# A helical minibinder for a Chironomus lipid-recognition protein

The target is an MD-2-related lipid-recognition domain-containing protein from Chironomus, and the binder is a 78-residue minibinder.

Target sequence: MFKLIALTVFLAISGTQAFWTACPGVLAPTSITSDVCSGSSCNVQLGQQFSAEATITFTQAHARLDTRITVFVLGVGINIPQDPPLDNICNSLFRDGVLTGCPTTPGVATVWRINLTVTSNTPTVNNARVRFEGLENGVSQVCADVTATIA

Starting binder: SEEEIIEQGFQVLALIEFFMDLLIAAQNLEKVKGAYDQAKDAYKAFMVILGGHEKEKKEAFKVFKRIEKKFKAFIASQ

Structure prediction before any mutation:
């Protein structure tokens, strides 16, 4: 009789699913919230407006942070083009509800606020990994991966 | 499942075409070229995944040829 087997079952439940993860070797947000994200996924419908906020404590001052968004499906990374003003994270950085922009202030929690609409002609996708990055001189300075479905 | 992988392959091509259309509307030549390069690579990889699925291979070919036609028309307009 293996009385110790019951203890190993409790350890197997410790896995937590979250809709976002840190990127290896790059600064991550301290939190991400959105009206369309909960549990293990973000679920957006065609034609839906949604909002998201990422709280970031930058370790350096950054004069510019270019937006790069990549959708990974089957290991294929597809760049999502960003039009001004969304091509620069600085246009959407807030502290205490006030637009602060860049340069970023090291050691101070800053919120990247995003409001987007998914147009009705957008292709559907299931459980895609979406990577959000802020780049300075082509080098990733902040990065998070989000699990998203567009249906 | 194999069905889900095939569906995702078509989603990849659809996403690339959608973003290439946006880049064409924005007249961004460099990024349109990049999107077409992604389409070529994704199409080649997807044809390998499809293997002997001849109906799906014909459909993927039609999608890729549509993307290629849009690209060539854009390049000719530049």

The site is largely hydrophobic. The target's strands supply Val71, Val73 and the stretch from Val76 to Ile80, while its loops supply Leu74, Pro81, Asp83 and Asn121 through Asn126. The binder meets this surface mainly with helix 1, helped by helix 2.

All structures and binding outcomes here are computed rather than measured. Each candidate carries one substitution in the reference, the best design so far, and is compared with it.

## Ile16Val

Does the Ile16Val candidate bind the target less well than the starting design? No, it is predicted to bind better, and it becomes the reference. Both side chains rest against the target's Ile78 from helix 1, but valine is one carbon smaller. The binder's Gln8 and Gln11 gain hydrogen bonds to the backbone of target Asn126, while its Gln38 loses one to target Gly77. The trimming may let the helix settle differently.

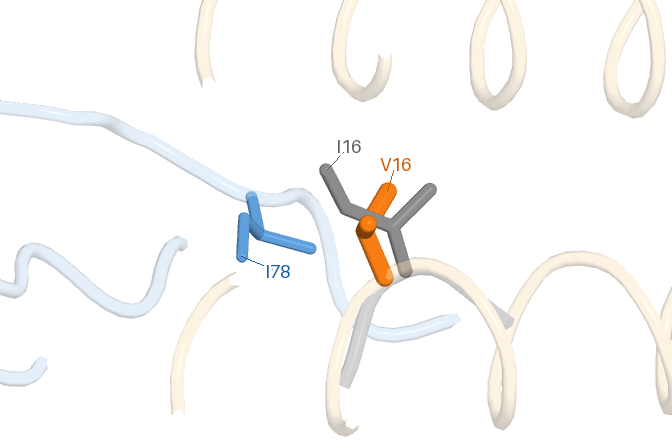
Ile16Val beside target Ile78, with the old side chain gray, the new one orange and target residues blue. These views use one predicted model apiece and draw its polar contacts as dashes; the text goes by what most predictions agree on, which may be fewer bonds.

## Gln8Lys

Could Gln8Lys cost the binder some of its grip? Yes, the modelled grip loosens. Like glutamine, lysine at this helix 1 position touches the target's Val73 and Leu74 and bonds to its Asn126 backbone. Those contacts do not explain the loss, though a charge may be unwelcome beside hydrophobic residues.

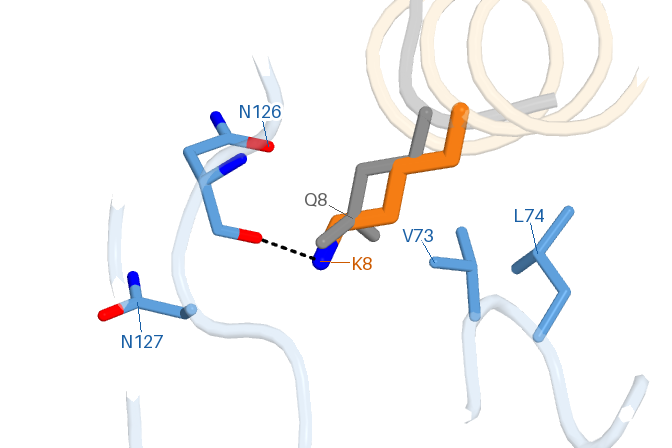
Gln8Lys with target Val73, Leu74 and Asn126.

## Ala45Met

Does the Ala45Met candidate bind more tightly than the reference? No, it is expected to bind less tightly. On helix 2, alanine only grazes the target's Val76, whereas methionine lies against both Leu74 and Val76. However, the binder's Ile49 and Gln38 lose their contacts with target Leu74 and Ile78, respectively, so the added bulk may displace its neighbors.

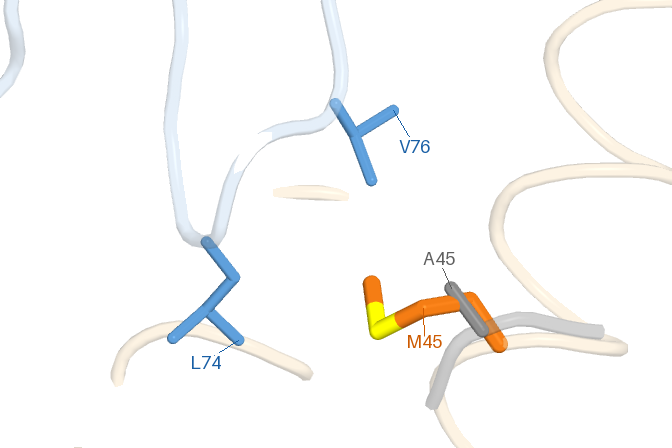
Ala45Met with target Leu74 and Val76.

## Ala45Gly

Would you say the binder attaches better after Ala45Gly? No, in the prediction it attaches less well. Glycine makes no lasting contact with the target, and both hydrogen bonds to target Asn126 disappear. Glycine also tends to destabilize helices, so alanine may offer a useful balance of small size and helical preference.

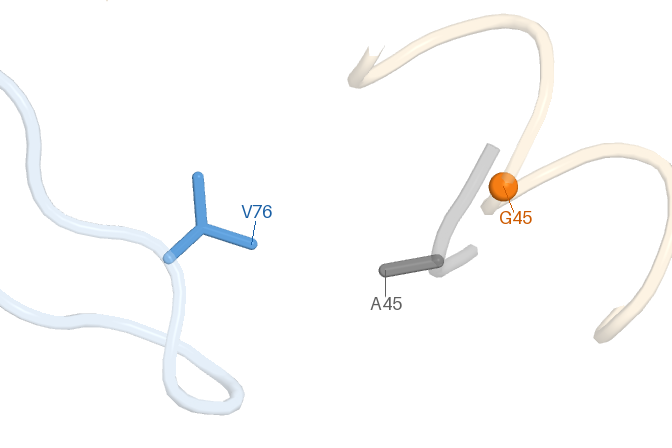
Ala45Gly with target Val76.

## Gln38Phe

Does the Gln38Phe candidate bind less well than the reference? Yes, predicted binding is far weaker. Glutamine on helix 2 leans on the target's Ile78, but with phenylalanine the binder cannot be placed reliably. The ring may fit poorly against the target strand, although there are no trustworthy new contacts to confirm this.

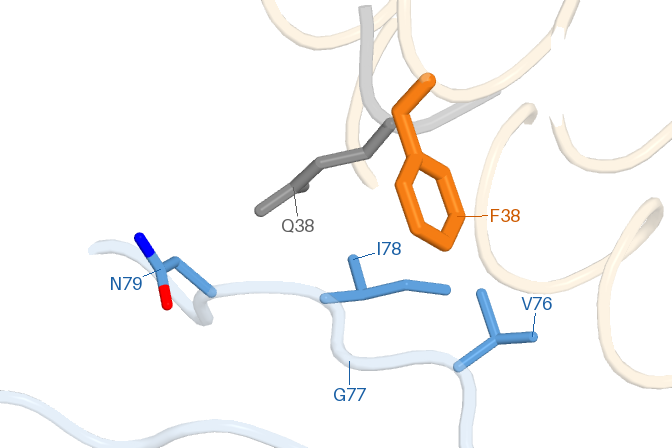
Gln38Phe with target Val76, Gly77, Ile78 and Asn79.

## Leu15Tyr

Could Leu15Tyr weaken the binder's hold? Yes, the computed hold loosens greatly. Leucine, midway along helix 1, nestles against the target's Val71 and Ile78. Tyrosine yields no dependable bound arrangement, perhaps because this greasy patch cannot house a larger ring with a polar hydroxyl.

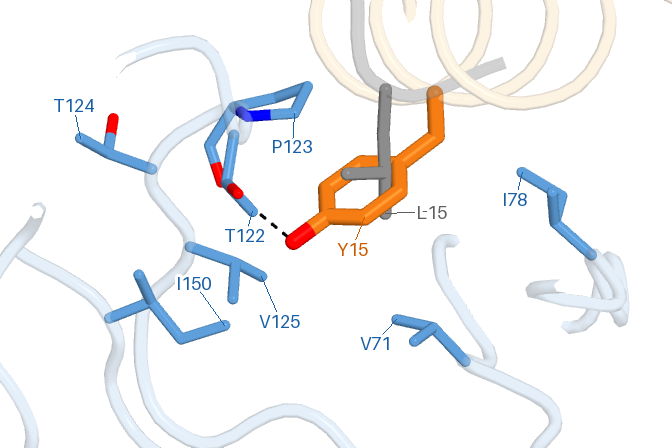
Leu15Tyr with target residues including Val71, Ile78, Pro123 and Val125.

## Gln11Asp

Does Gln11Asp make for tighter binding? No, the candidate is predicted to bind far less tightly. From helix 1, glutamine contacts the target's Thr124 and Val125 and hydrogen-bonds to its Asn126 backbone. Aspartate scarcely reaches any of them. It is shorter, charged and unable to donate a side-chain hydrogen bond, which probably makes it a poor partner for this loop.

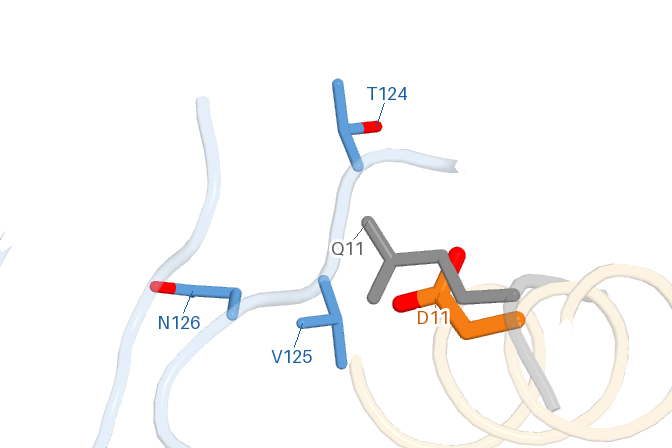
Gln11Asp with target Thr124, Val125 and Asn126.

## Val12Ile

Can you tell whether the binder attaches better after Val12Ile? Its modelled attachment is about as before, so valine stays. Isoleucine keeps this helix 1 position against the target's Val73 and Val76 and also reaches Ile78, but the extra contact brings no clear benefit.

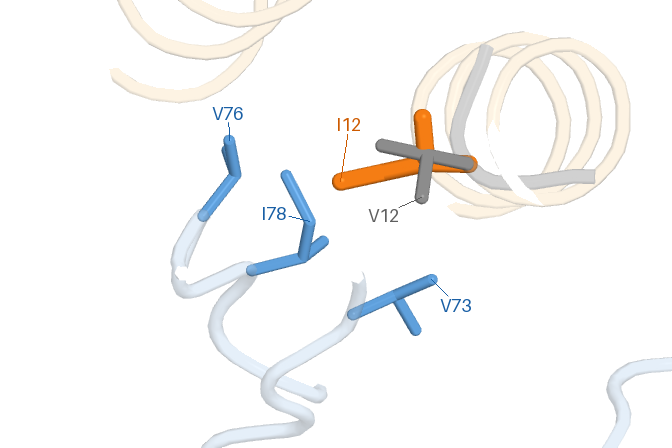
Val12Ile with target Val73, Val76 and Ile78.

## Gln38Leu

Does the Gln38Leu candidate bind less well than the reference? Yes, far less well, by prediction. Where glutamine rests on the target's Ile78, leucine merely brushes Val76, Gly77 and Ile78. The binder's Gln8 and Gln11 lose their hydrogen bonds to target Asn126, while its Glu7 gains one, suggesting that the effect spreads from helix 2 to helix 1.

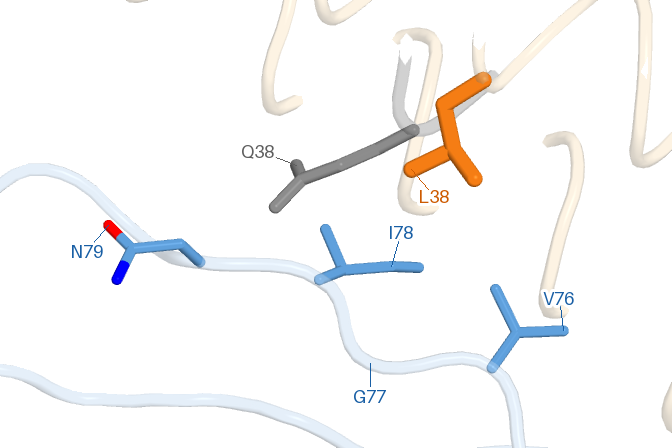
Gln38Leu with target Val76, Gly77, Ile78 and Asn79.

## Gly9Leu

Could Gly9Leu cost the binder some grip? Yes, the predicted grip slackens. Leucine turns a glancing contact between helix 1 and the target's Leu74 into a full one, but the binder's Ile49 loses that same partner. The two binder side chains may be competing for space.

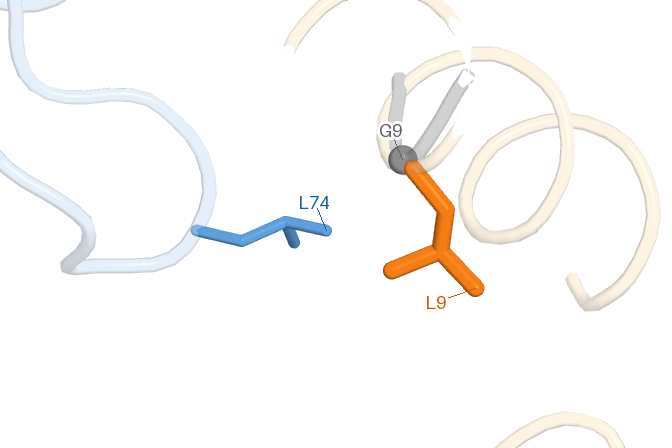
Gly9Leu with target Leu74.

## Val12Trp

Does the Val12Trp candidate bind more tightly than the reference? No, computed binding is much looser. Tryptophan retains the target's Val73 and Val76, adds Ile78 and hydrogen-bonds to the Val76 backbone. These gains do not account for the result; possibly so large a ring strains the fit where isoleucine does not.

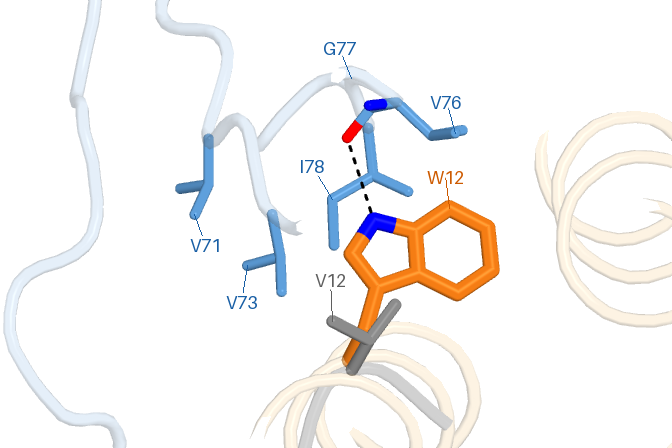
Val12Trp with target residues including Val73, Val76 and Ile78.

## Gln38Val

Would you expect better attachment after Gln38Val? No, it is predicted to be about the same, and glutamine stays. Valine gives up close contact with the target's Ile78 and only skims the strand, and both hydrogen bonds to the backbone of target Asn126 vanish. Gln38Leu shares these changes yet fares far worse, so they cannot by themselves explain its loss.

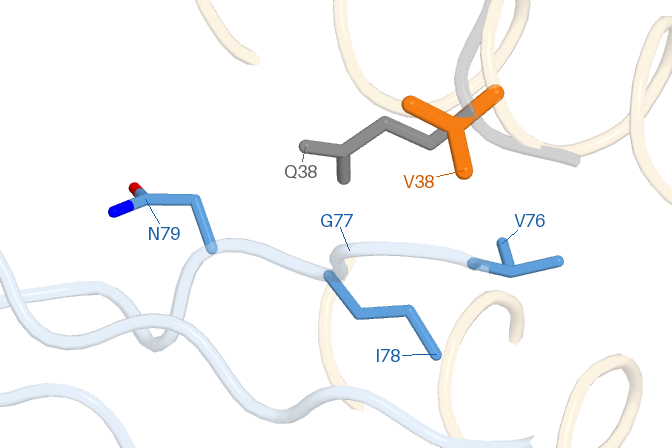
Gln38Val with target Val76, Gly77, Ile78 and Asn79.

## Leu22Lys

Does the Leu22Lys candidate bind less well than the reference? No, it is modelled to bind better, and Lys22 joins Val16 in the new reference. Neither side chain at this helix 1 position touches the target consistently. Elsewhere, binder Gln38 gains target Asn79, while binder Val12 and Phe19 lose target Val76 and Ile78, respectively. The contacts leave the gain unexplained, though lysine may be attracted from a distance to the target's Asp83.

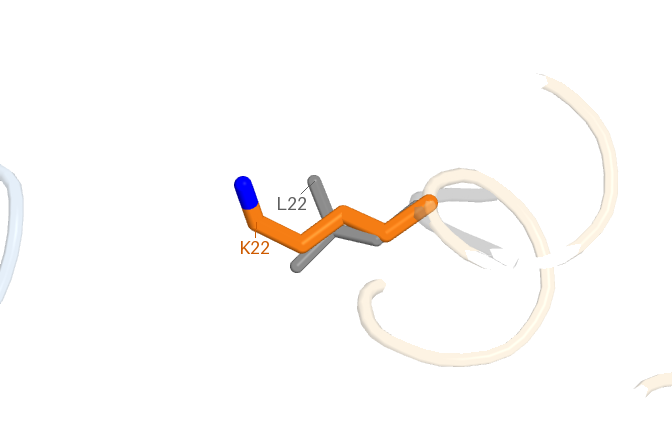
Leu22Lys, with no target residue near enough to be drawn.

## Phe19Ala

Could Phe19Ala cost the binder some of its hold? No, the predicted hold tightens, and the substitution is carried forward. Phenylalanine on helix 1 presses against the target's Ile80 and Pro81, which alanine hardly touches. With the ring gone, the binder's Phe18 reaches target Ile80 and its Val12 regains target Val76. Some contacts earlier in the helix are lost, but removing bulk may let the neighbors fit better.

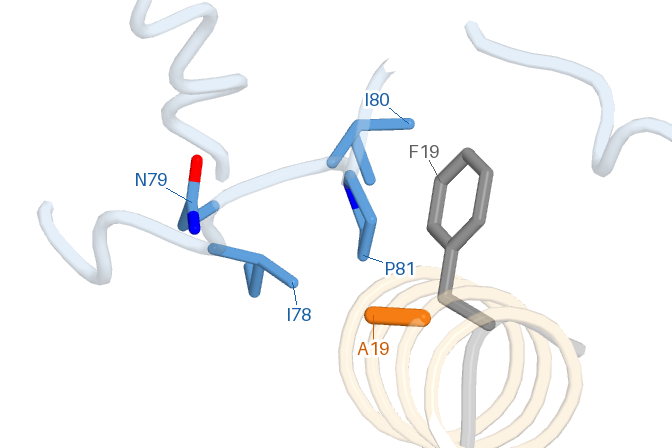
Phe19Ala with target Ile78, Asn79, Ile80 and Pro81.

## Ala14Leu

Does the Ala14Leu candidate bind more tightly than this reference? No, it is expected to bind about as tightly, so alanine remains. Either residue on helix 1 meets the target's Pro123. The larger one finds no further partner, although binder Gln11 picks up target Val125.

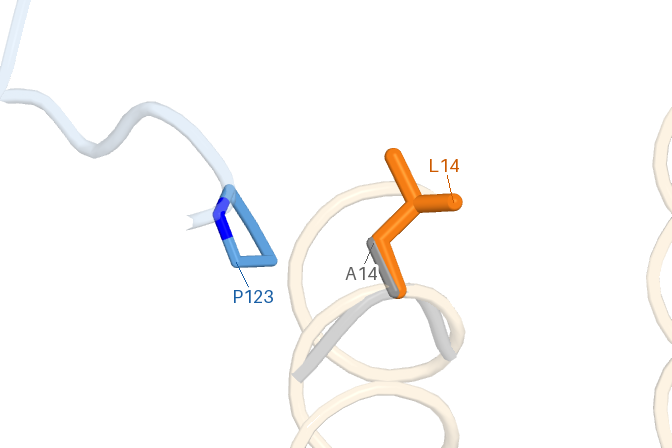
Ala14Leu with target Pro123.

## Ile5Met

Would you say the binder attaches better after Ile5Met? No, computed attachment is much as before, and isoleucine is kept. Near the start of helix 1, both side chains only graze the target's Leu74, suggesting that this position is now peripheral.

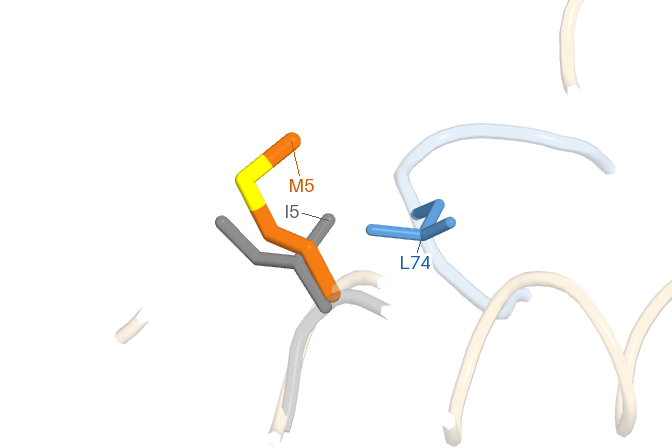
Ile5Met with target Leu74.

## Val12Met

Does the Val12Met candidate bind less well than the reference? No, it is predicted to bind about as well, and the reference stands. Methionine adds the target's Ile78 to valine's partners, Val73 and Val76, while binder Gln8 loses target Val73. Its flexible chain may adapt where tryptophan's rigid ring cannot.

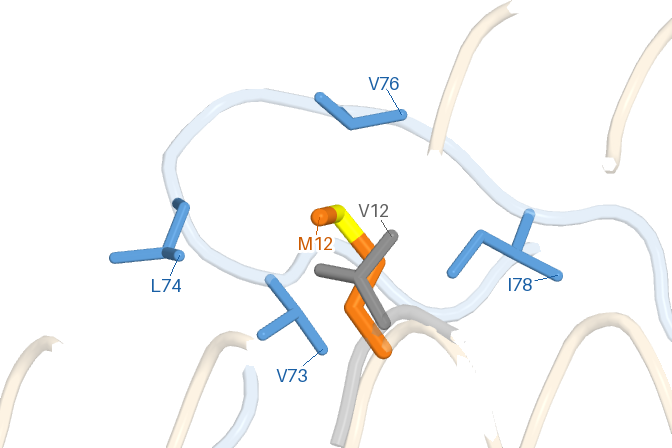
Val12Met with target Val73, Leu74, Val76 and Ile78.

## What this target wants from a binder

The best design combines Ile16Val, Leu22Lys and Phe19Ala, and it is predicted to bind far better than the starting design.

Final binder: SEEEIIEQGFQVLALVEFAMDKLIAAQNLEKVKGAYDQAKDAYKAFMVILGGHEKEKKEAFKVFKRIEKKFKAFIASQ

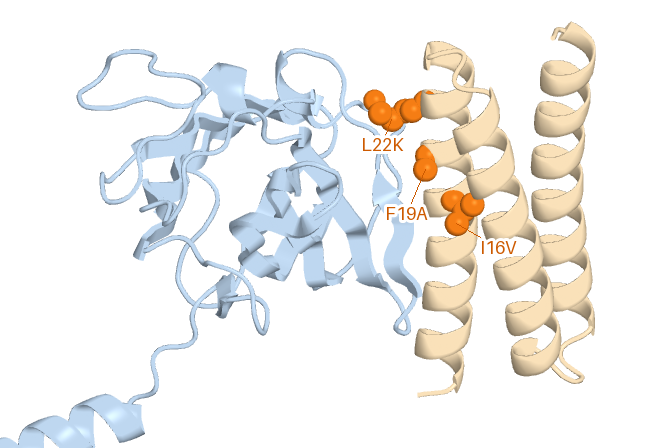
The final complex, with the target pale blue, the binder pale orange and side chains that differ from the start as orange spheres.

Helix 1 carries most of this confidently modelled interface. The binder's Gln8, Val12, Leu15 and Val16 cover the target's hydrophobic patch from Val71 to Ile78. Binder Ala14, Leu15 and Phe18 gather around target Pro123, and binder Lys22 and Leu23 meet target Pro81. In this model Lys22 also forms a salt bridge with target Asp83, which is not seen when the lysine first enters. From helix 2, Gln38 hydrogen-bonds to the backbone of target Gly77.

The predictions favor moderate aliphatic side chains at the center of the binder's face: valine, isoleucine or methionine at 12, leucine at 15 and valine at 16. They favor small residues at 9, 19 and 45, with alanine preferred to glycine at 45, and lysine over leucine at 22. Glutamine beats the charged alternatives tried at 8 and 11, although Gln11 is not a main contact in the final model. Position 38 accepts glutamine or valine, and positions 5 and 14 tolerate the substitutions tried.

The predictions disfavor aromatic rings at 12, 15, 19 and 38, leucine at 9 and 38, and methionine at 45. On this hydrophobic surface, a larger side chain often makes more contacts without improving predicted binding, so it is best judged together with what happens to its neighbors.